# Designing a minibinder against PRTRC system protein C

The target is PRTRC system protein C from Chromatiaceae.

Target sequence: MTATTIETPPRVFRLGALELADPDASLSAEDALALYAPNFPQVQGATLAAPEFRADGTLVYPVERPTVKTKG

Starting binder sequence: MNEEELEELEEEEEEEEEEREIRQFIRGLGAQIRMYERKIRRVARELERGDDSDETRRKLRRYMRIKNMFRADYNQYKRELEELERRRRS

Folding the sequences together gives this model.
């Protein structure tokens, strides 16, 4: 089937300075990110912020780590 | 310590942190690749034992696609690390 919809743009996840590829586009963003969790402690317990469109049309989901900052 | 020396120290710390993050990410990607290789071997054994359902074949294709995506990331960040190391030595 030729895709006539554009509701599945490419997506990536931003974790700090790193950009994580989408391992399975058929999953929700949360479930796709969870595929990283077994071997990426920085993803475990993380949440996704609202996505942003990059200039090339890619959805970028910021990954928010569950960290508590000490006093600064 | 003057401002120029402080800026140089901060730049070195940032480069060291970036390299450390990339190395940790590469290590995690290697572990993901190995994990999916084990999943693929398990499904391959299911096929050998005669579990030749459409579900089993879809599972194999899915695992192979996921592994290939982690491998592409692995290769990309290996190149990024080599670039960073080259820059620091120039």
């Amino acid at each position: 089937m030729t895709a006539t919809t554009i509701e599945t743009p490419p997506r990536v996840f931003r974790l700090g300075a790193l950009e994580l590829a989408d391992p399975d586009a058929s999953l929700s963003a949360e479930d796709a990110l969870a595929l990283y969790a077994p071997n990426f402690p920085q993803v475990q317990g993380a949440t996704l912020a609202a996505p942003e469109f990059r200039a090339d049309g890619t959805l970028v989901y910021p990954v928010e780590r569950p960290t508590v900052k000490t006093k600064g | 310590m003057n401002e120029e020396e402080l800026e140089e120290l901060e730049e070195e710390e940032e480069e060291e942190e970036e390299e450390r993050e990339i190395r940790q990410f590469i290590r995690g990607l290697g572990a993901q690749i190995r994990m999916y290789e084990r999943k693929i071997r398990r499904v391959a054994r299911e096929l050998e034992r005669g579990d030749d359902s459409d579900e089993t074949r879809r599972k194999l294709r899915r695992y192979m696609r996921i592994k290939n995506m982690f491998r592409a990331d692995y290769n990309q960040y290996k190149r990024e690390l080599e670039e960073l190391e080259r820059r620091r030595r120039s």

Every structure here, and every verdict on whether binding rises, falls or holds, is computed rather than measured.

## Leu29Tyr/Tyr77His

Up, down or flat: how does Leu29Tyr/Tyr77His affect binding relative to the starting design? Up, by prediction. In the binder's first helix, Leu29 touches only target Phe40, whereas the larger tyrosine also reaches Tyr36. In the second helix, His77 preserves the old tyrosine's packing on target Leu18 and its hydrogen bond to the Glu19 backbone. Broader aromatic packing may explain the gain, though the changes come together. Both are kept, making this the reference, our best design so far.

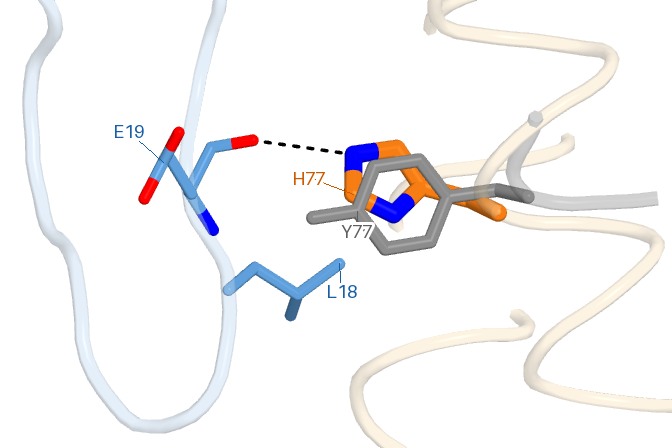
Tyr77His beside target Leu18 and Glu19, with the old side chain gray, the new one orange and target residues blue. Each close-up shows one of several predicted models, with close polar atoms joined by dashes; a bond that most other predictions lack is treated as absent in the text.

## Met64Ile/Met69Val/Arg88Ala

Is Met64Ile/Met69Val/Arg88Ala a good idea or a bad one? A good one: predicted affinity rises. All these positions lie in the binder's second helix. Val69 rests against target Pro23, as methionine did, while positions 64 and 88 have no lasting hold on the target before or after. The contacts leave the gain unexplained. This variant becomes the reference.

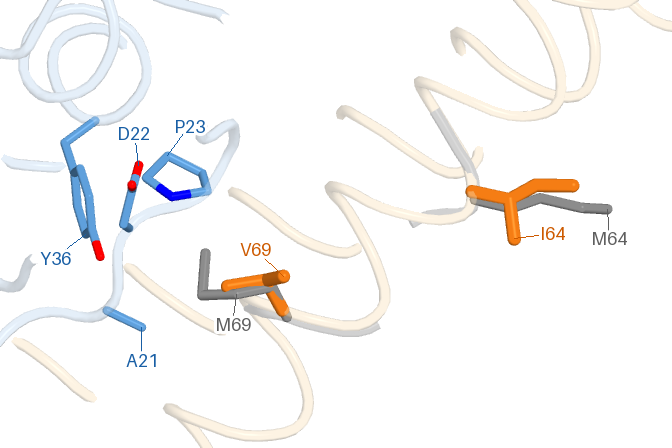
Met69Val and Met64Ile, with target Ala21, Asp22, Pro23 and Tyr36.

## Ile22Ala/Ala31Gly/His77Tyr

Would Ile22Ala/Ala31Gly/His77Tyr be expected to raise or lower binding? Lower it, most likely. Shortening binder Ile22 removes its contact with target Leu18, and Gly31 only grazes target Asn39, where alanine sat snugly. Tyr77 still meets Leu18 but here lacks the hydrogen bond to Glu19. Thinner packing could be responsible, as could glycine's tendency to loosen a helix. The reference stands.

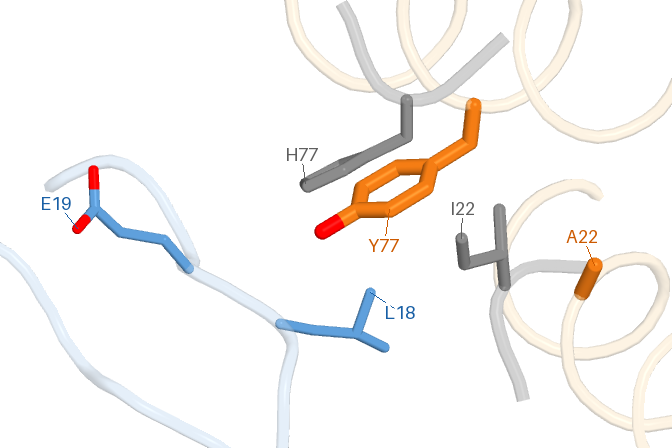
His77Tyr and Ile22Ala, with target Leu18 and Glu19.

## Ala31Gly/Gln32Met/Glu80Phe

Is Ala31Gly/Gln32Met/Glu80Phe a stronger binder than the reference, or a weaker one? A weaker one, as modelled. Binder Gln32 hydrogen-bonds to target Asn39 and the Leu35 backbone; methionine lies against Tyr36, Asn39 and Phe40 but cannot replace those bonds. Gly31 again draws away from Asn39, and binder His77 loses its backbone bond. Phe80 reaches target Leu18, which glutamate did not, but this apparently fails to compensate. Nothing is kept.

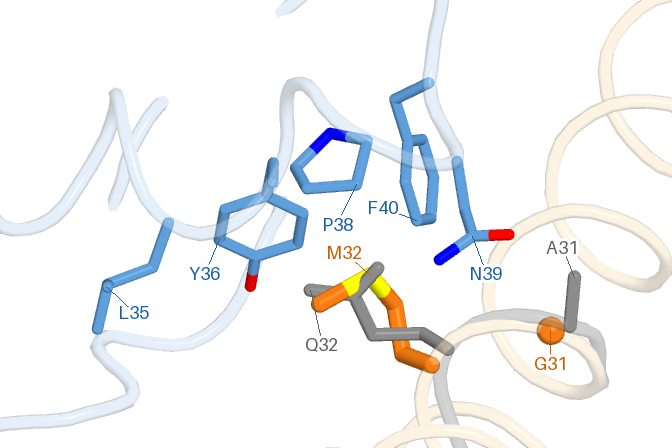
Gln32Met and Ala31Gly, with target Leu35, Tyr36, Pro38, Asn39 and Phe40.

## Tyr29Pro/Arg62Phe

Is Tyr29Pro/Arg62Phe better, worse or the same for binding? Far worse, by prediction, with no reliable placement on the target. The changes remove the ring that meets target Tyr36 and Phe40, and the arginine that forms a salt bridge with target Asp24. Proline may also distort the first helix. Both changes are dropped.

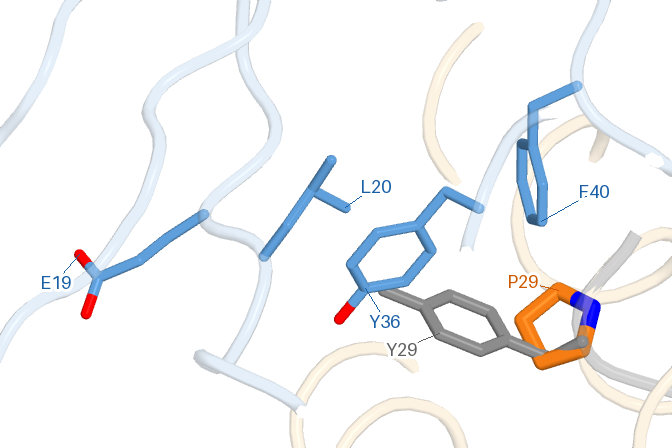
Tyr29Pro, with target Glu19, Leu20, Tyr36 and Phe40.

## Arg49Ala/His77Tyr

Suppose a colleague thinks Arg49Ala/His77Tyr binds more poorly than the reference. Do you agree? The prediction is that binding is comparable. Binder position 49 makes no steady contact either way, and Tyr77 reproduces histidine's contacts with target Leu18 and Glu19. Either ring seems to suit the edge of this target strand. With no gain, the reference stays.

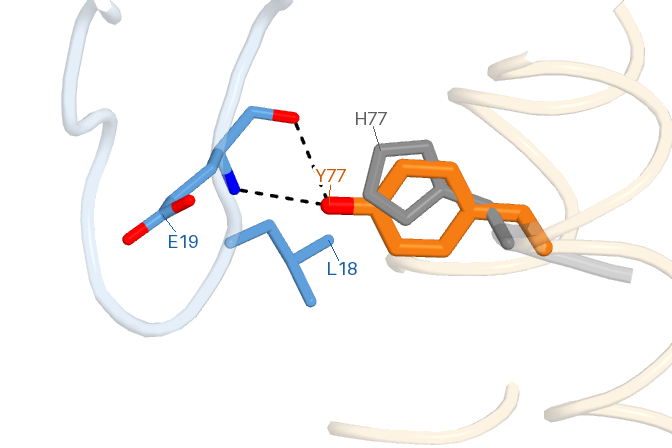
His77Tyr, with target Leu18 and Glu19.

## Phe25Leu/Tyr29Asn

Does Phe25Leu/Tyr29Asn send binding up or down, or leave it flat? Sharply down, by computation. Binder Phe25 spans target Leu15, Leu18, Leu20, Phe40 and Gln42; leucine no longer reaches Leu15 or Gln42. Asn29 retains Phe40 but gives up Tyr36. This largely hydrophobic patch probably needs broad rings to cover it, though the effects cannot be separated. Neither change survives.

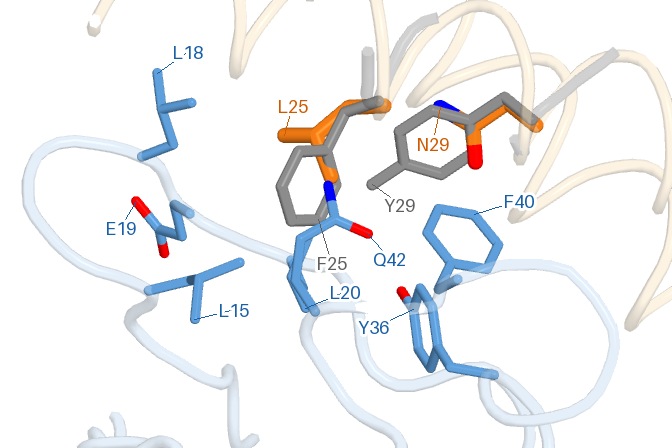
Phe25Leu and Tyr29Asn, with target residues including Leu15, Leu18, Leu20, Tyr36 and Phe40.

## Glu18Leu/Asp73Glu

What about Glu18Leu/Asp73Glu: good idea or bad? Neither, really, since predicted binding holds steady. Binder position 18 trades target Ala17 for target Leu18. The longer Glu73 still touches target Ala21 but loses aspartate's hydrogen bond to its backbone, and binder Glu21 loses its salt bridge with target Arg65. These polar contacts may be dispensable, or the new hydrophobic contact may offset them. We keep the reference.

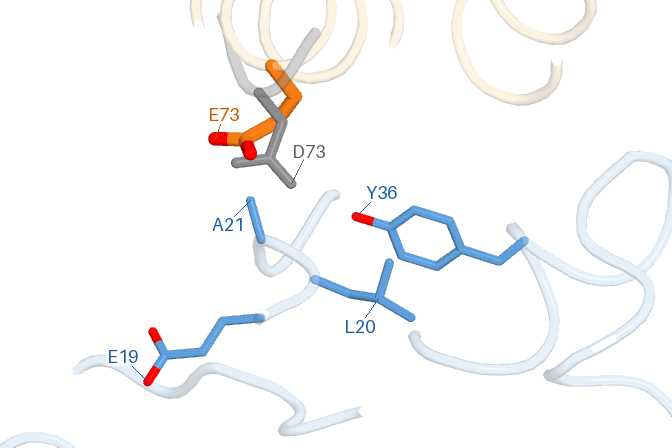
Asp73Glu, with target Glu19, Leu20, Ala21 and Tyr36.

## Gln32Met/Met35Leu/Asn68Gln

Should we expect Gln32Met/Met35Leu/Asn68Gln to raise or lower binding? Most likely lower it a great deal. Met32 again forfeits glutamine's hydrogen bonds. Binder Met35 leans on target Pro38, but its branched replacement merely brushes Asn39. Position 68 remains without steady contact. The binder's grip around the target's Pro38 loop appears to suffer, and the variant is discarded.

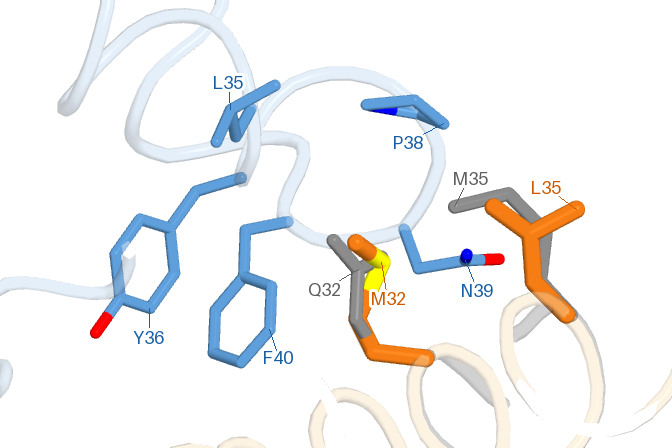
Gln32Met and Met35Leu, with target Leu35, Tyr36, Pro38, Asn39 and Phe40.

## Gln24Met/Tyr29Glu/Val69Ala

Which describes Gln24Met/Tyr29Glu/Val69Ala, a stronger binder or a weaker one? A much weaker one is predicted, and its position on the target is uncertain. Binder Gln24 only skims target Gln42, so it has little to lose. Glu29, however, would put a charge against target Tyr36 and Phe40, while Ala69 offers target Pro23 less surface. Either could hurt. The reference is unchanged.

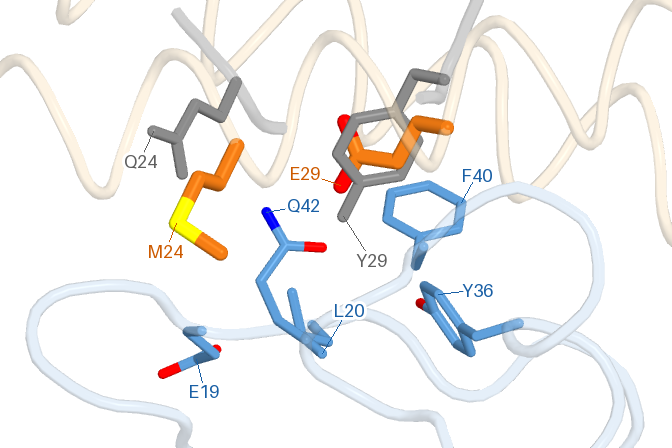
Tyr29Glu and Gln24Met laid onto the reference's pose, with target Glu19, Leu20, Tyr36, Phe40 and Gln42.

## Arg62Ser/Phe70Asn

Can you tell whether Arg62Ser/Phe70Asn is better, worse or the same? Much worse, as computed. Serine lacks the length and charge for Arg62's salt bridge with target Asp24. Binder Phe70 sits against target Pro23 and Tyr36, whereas the small, polar asparagine leaves Pro23 and scarcely meets Tyr36. The second helix seems to lose both an ionic and a hydrophobic anchor. We set the variant aside.

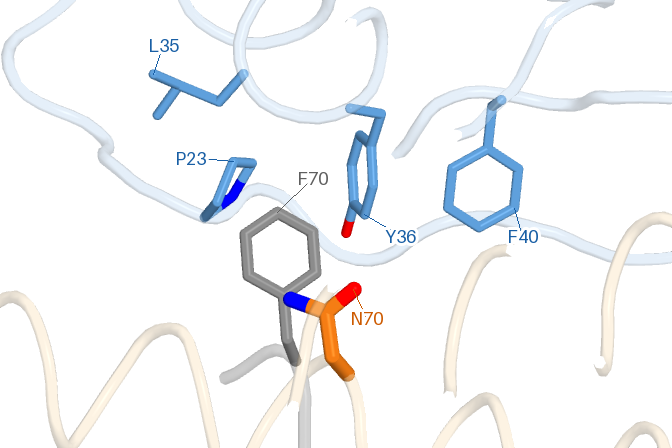
Phe70Asn, with target Pro23, Leu35, Tyr36 and Phe40.

## Glu21Ser/Gly28Lys/Ile66Tyr

Is it true that Glu21Ser/Gly28Lys/Ile66Tyr binds more poorly? Yes, far more poorly by prediction, and no convincing complex emerges. In the reference, binder Glu21 contacts target Leu18 and Arg65, Gly28 just touches target Asn39 and Phe40, and Ile66 rests on target Pro23. Serine shortens one contact while lysine and tyrosine might crowd the others, but that is conjecture. None is retained.

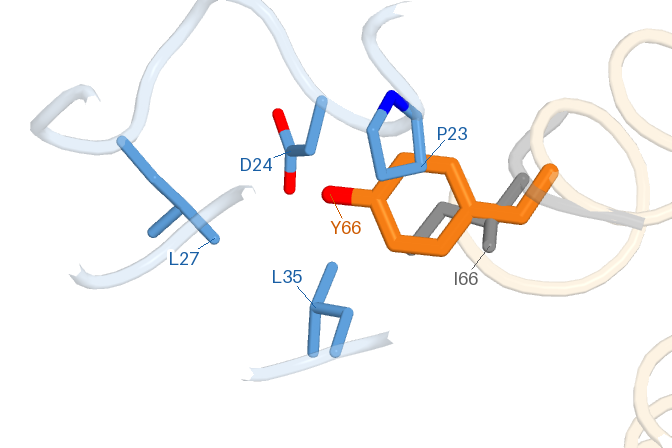
Ile66Tyr laid onto the reference's pose, with target Pro23, Asp24, Leu27 and Leu35.

## Glu21Tyr/Phe25Val/Tyr29Phe

Up, down or flat for Glu21Tyr/Phe25Val/Tyr29Phe? Steeply down, the modelling says. Binder Tyr21 keeps target Leu18 but loses the salt bridge to Arg65. Phe29 preserves tyrosine's contacts and adds target Leu20. Val25 holds only Leu18 of the wide patch that phenylalanine covered, making it the likeliest cause. The reference remains.

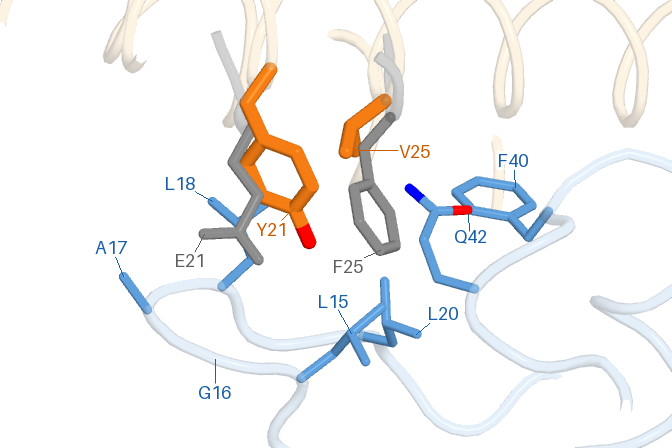
Phe25Val and Glu21Tyr, with target residues including Leu15, Leu18, Leu20, Phe40 and Gln42.

## Glu21Asp/His77Tyr

Would you call Glu21Asp/His77Tyr a good idea or a bad one? Neither: expected binding is about level. The shorter Asp21 hardly reaches target Leu18 and makes no salt bridge with target Arg65, while Tyr77 matches histidine's contacts. This suggests that the bridge contributes little. The changes are not adopted.

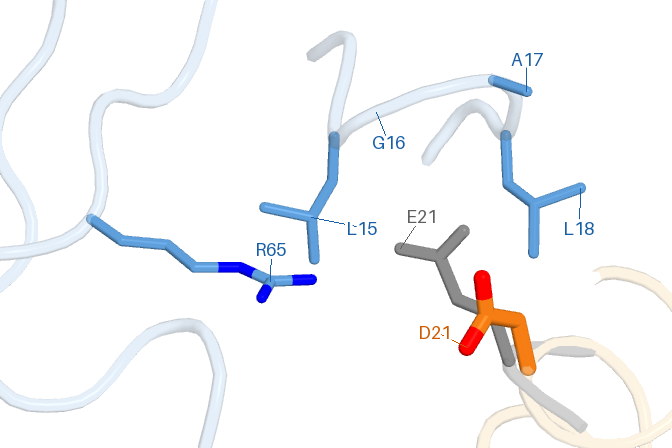
Glu21Asp, with target Leu15, Gly16, Ala17, Leu18 and Arg65.

## Phe25Lys/Gly28Glu/Met35Val

Is Phe25Lys/Gly28Glu/Met35Val likely to raise or lower binding? It is predicted to lower it greatly, leaving no trustworthy binding arrangement. Lys25 would bring a charge to the target's leucine-rich patch, Glu28 would add bulk and charge beside target Phe40, and Val35 may fall short of target Pro38. Any of these could contribute, and all are dropped.

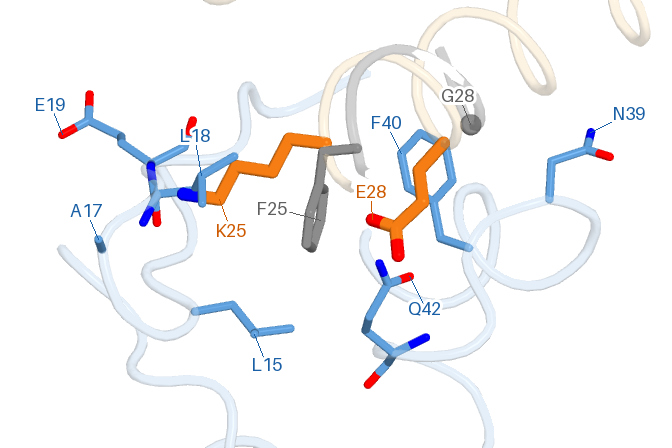
Phe25Lys and Gly28Glu laid onto the reference's pose, with target residues including Leu15, Leu18, Asn39 and Phe40.

## Ala31Thr/Phe70Tyr

Stronger or weaker: where does Ala31Thr/Phe70Tyr fall? Far weaker, by prediction. Thr31 still meets target Asn39, and Tyr70 keeps target Pro23 and Tyr36 while adding a hydrogen bond to the target's Leu35 backbone. Binder Met35 loses target Pro38, but the contacts hardly explain so large a drop. Perhaps the site accommodates the extra hydroxyl or threonine's branching poorly. The reference holds.

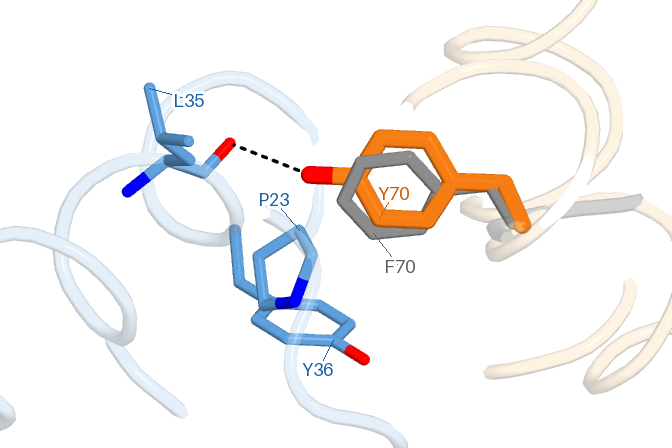
Phe70Tyr, with target Pro23, Leu35 and Tyr36.

## Gln32Met/Val69Glu

Is Gln32Met/Val69Glu better than the reference, worse or the same? The computed answer is far worse, with no dependable fit to the target. Methionine cannot supply Gln32's hydrogen bonds to target Leu35 and Asn39, and Glu69 would set a charge against the nonpolar ring of target Pro23. Both are plausible causes, and neither change is kept.

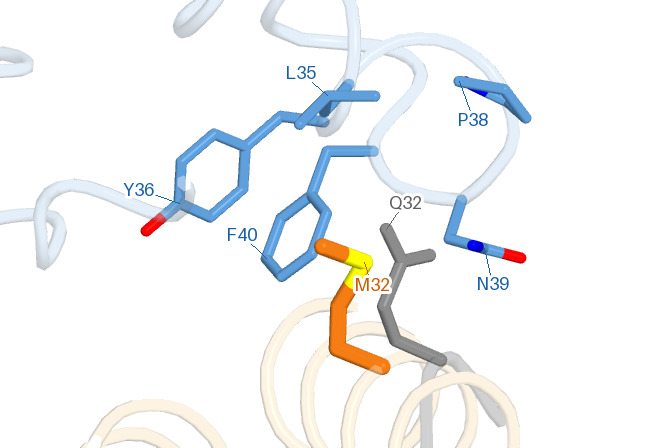
Gln32Met, with target Leu35, Tyr36, Pro38, Asn39 and Phe40.

## What this target wants

The best design carries Leu29Tyr/Met64Ile/Met69Val/Tyr77His/Arg88Ala. It is predicted to bind far better than the starting design, with a confidently modelled interface.

Final binder sequence: MNEEELEELEEEEEEEEEEREIRQFIRGYGAQIRMYERKIRRVARELERGDDSDETRRKLRRYIRIKNVFRADYNQHKRELEELERRARS

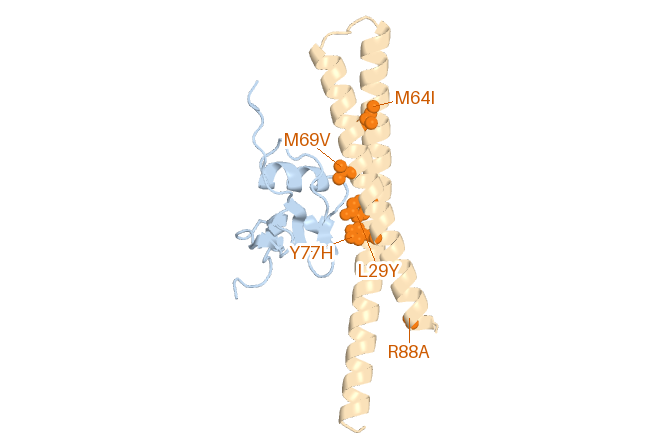
The final complex, with the target pale blue, the binder pale orange and side chains that differ from the start as orange spheres.

Because every trial combines changes, the lessons for single positions are inferences. On the binder's first helix, the predictions favor aromatic Phe25 and Tyr29 over the target's strand leucines, Tyr36 and Phe40. They favor Gln32 for hydrogen bonds to target Leu35 and Asn39, supported by Gly28, Ala31 and the long, flexible Met35, with Ile22 against target Leu18.

On the second helix, they favor nonpolar Ile66, Val69 and Phe70 around target Pro23, and positively charged Arg62 opposite target Asp24. Position 77 appears to accept histidine or tyrosine, and the polar contacts of binder Glu21 and Asp73 look negotiable.

The predictions argue against shrinking the central rings, placing charges on hydrophobic patches, putting proline in the first helix, crowding Gly28 or trading Gln32's hydrogen bonds for nonpolar packing.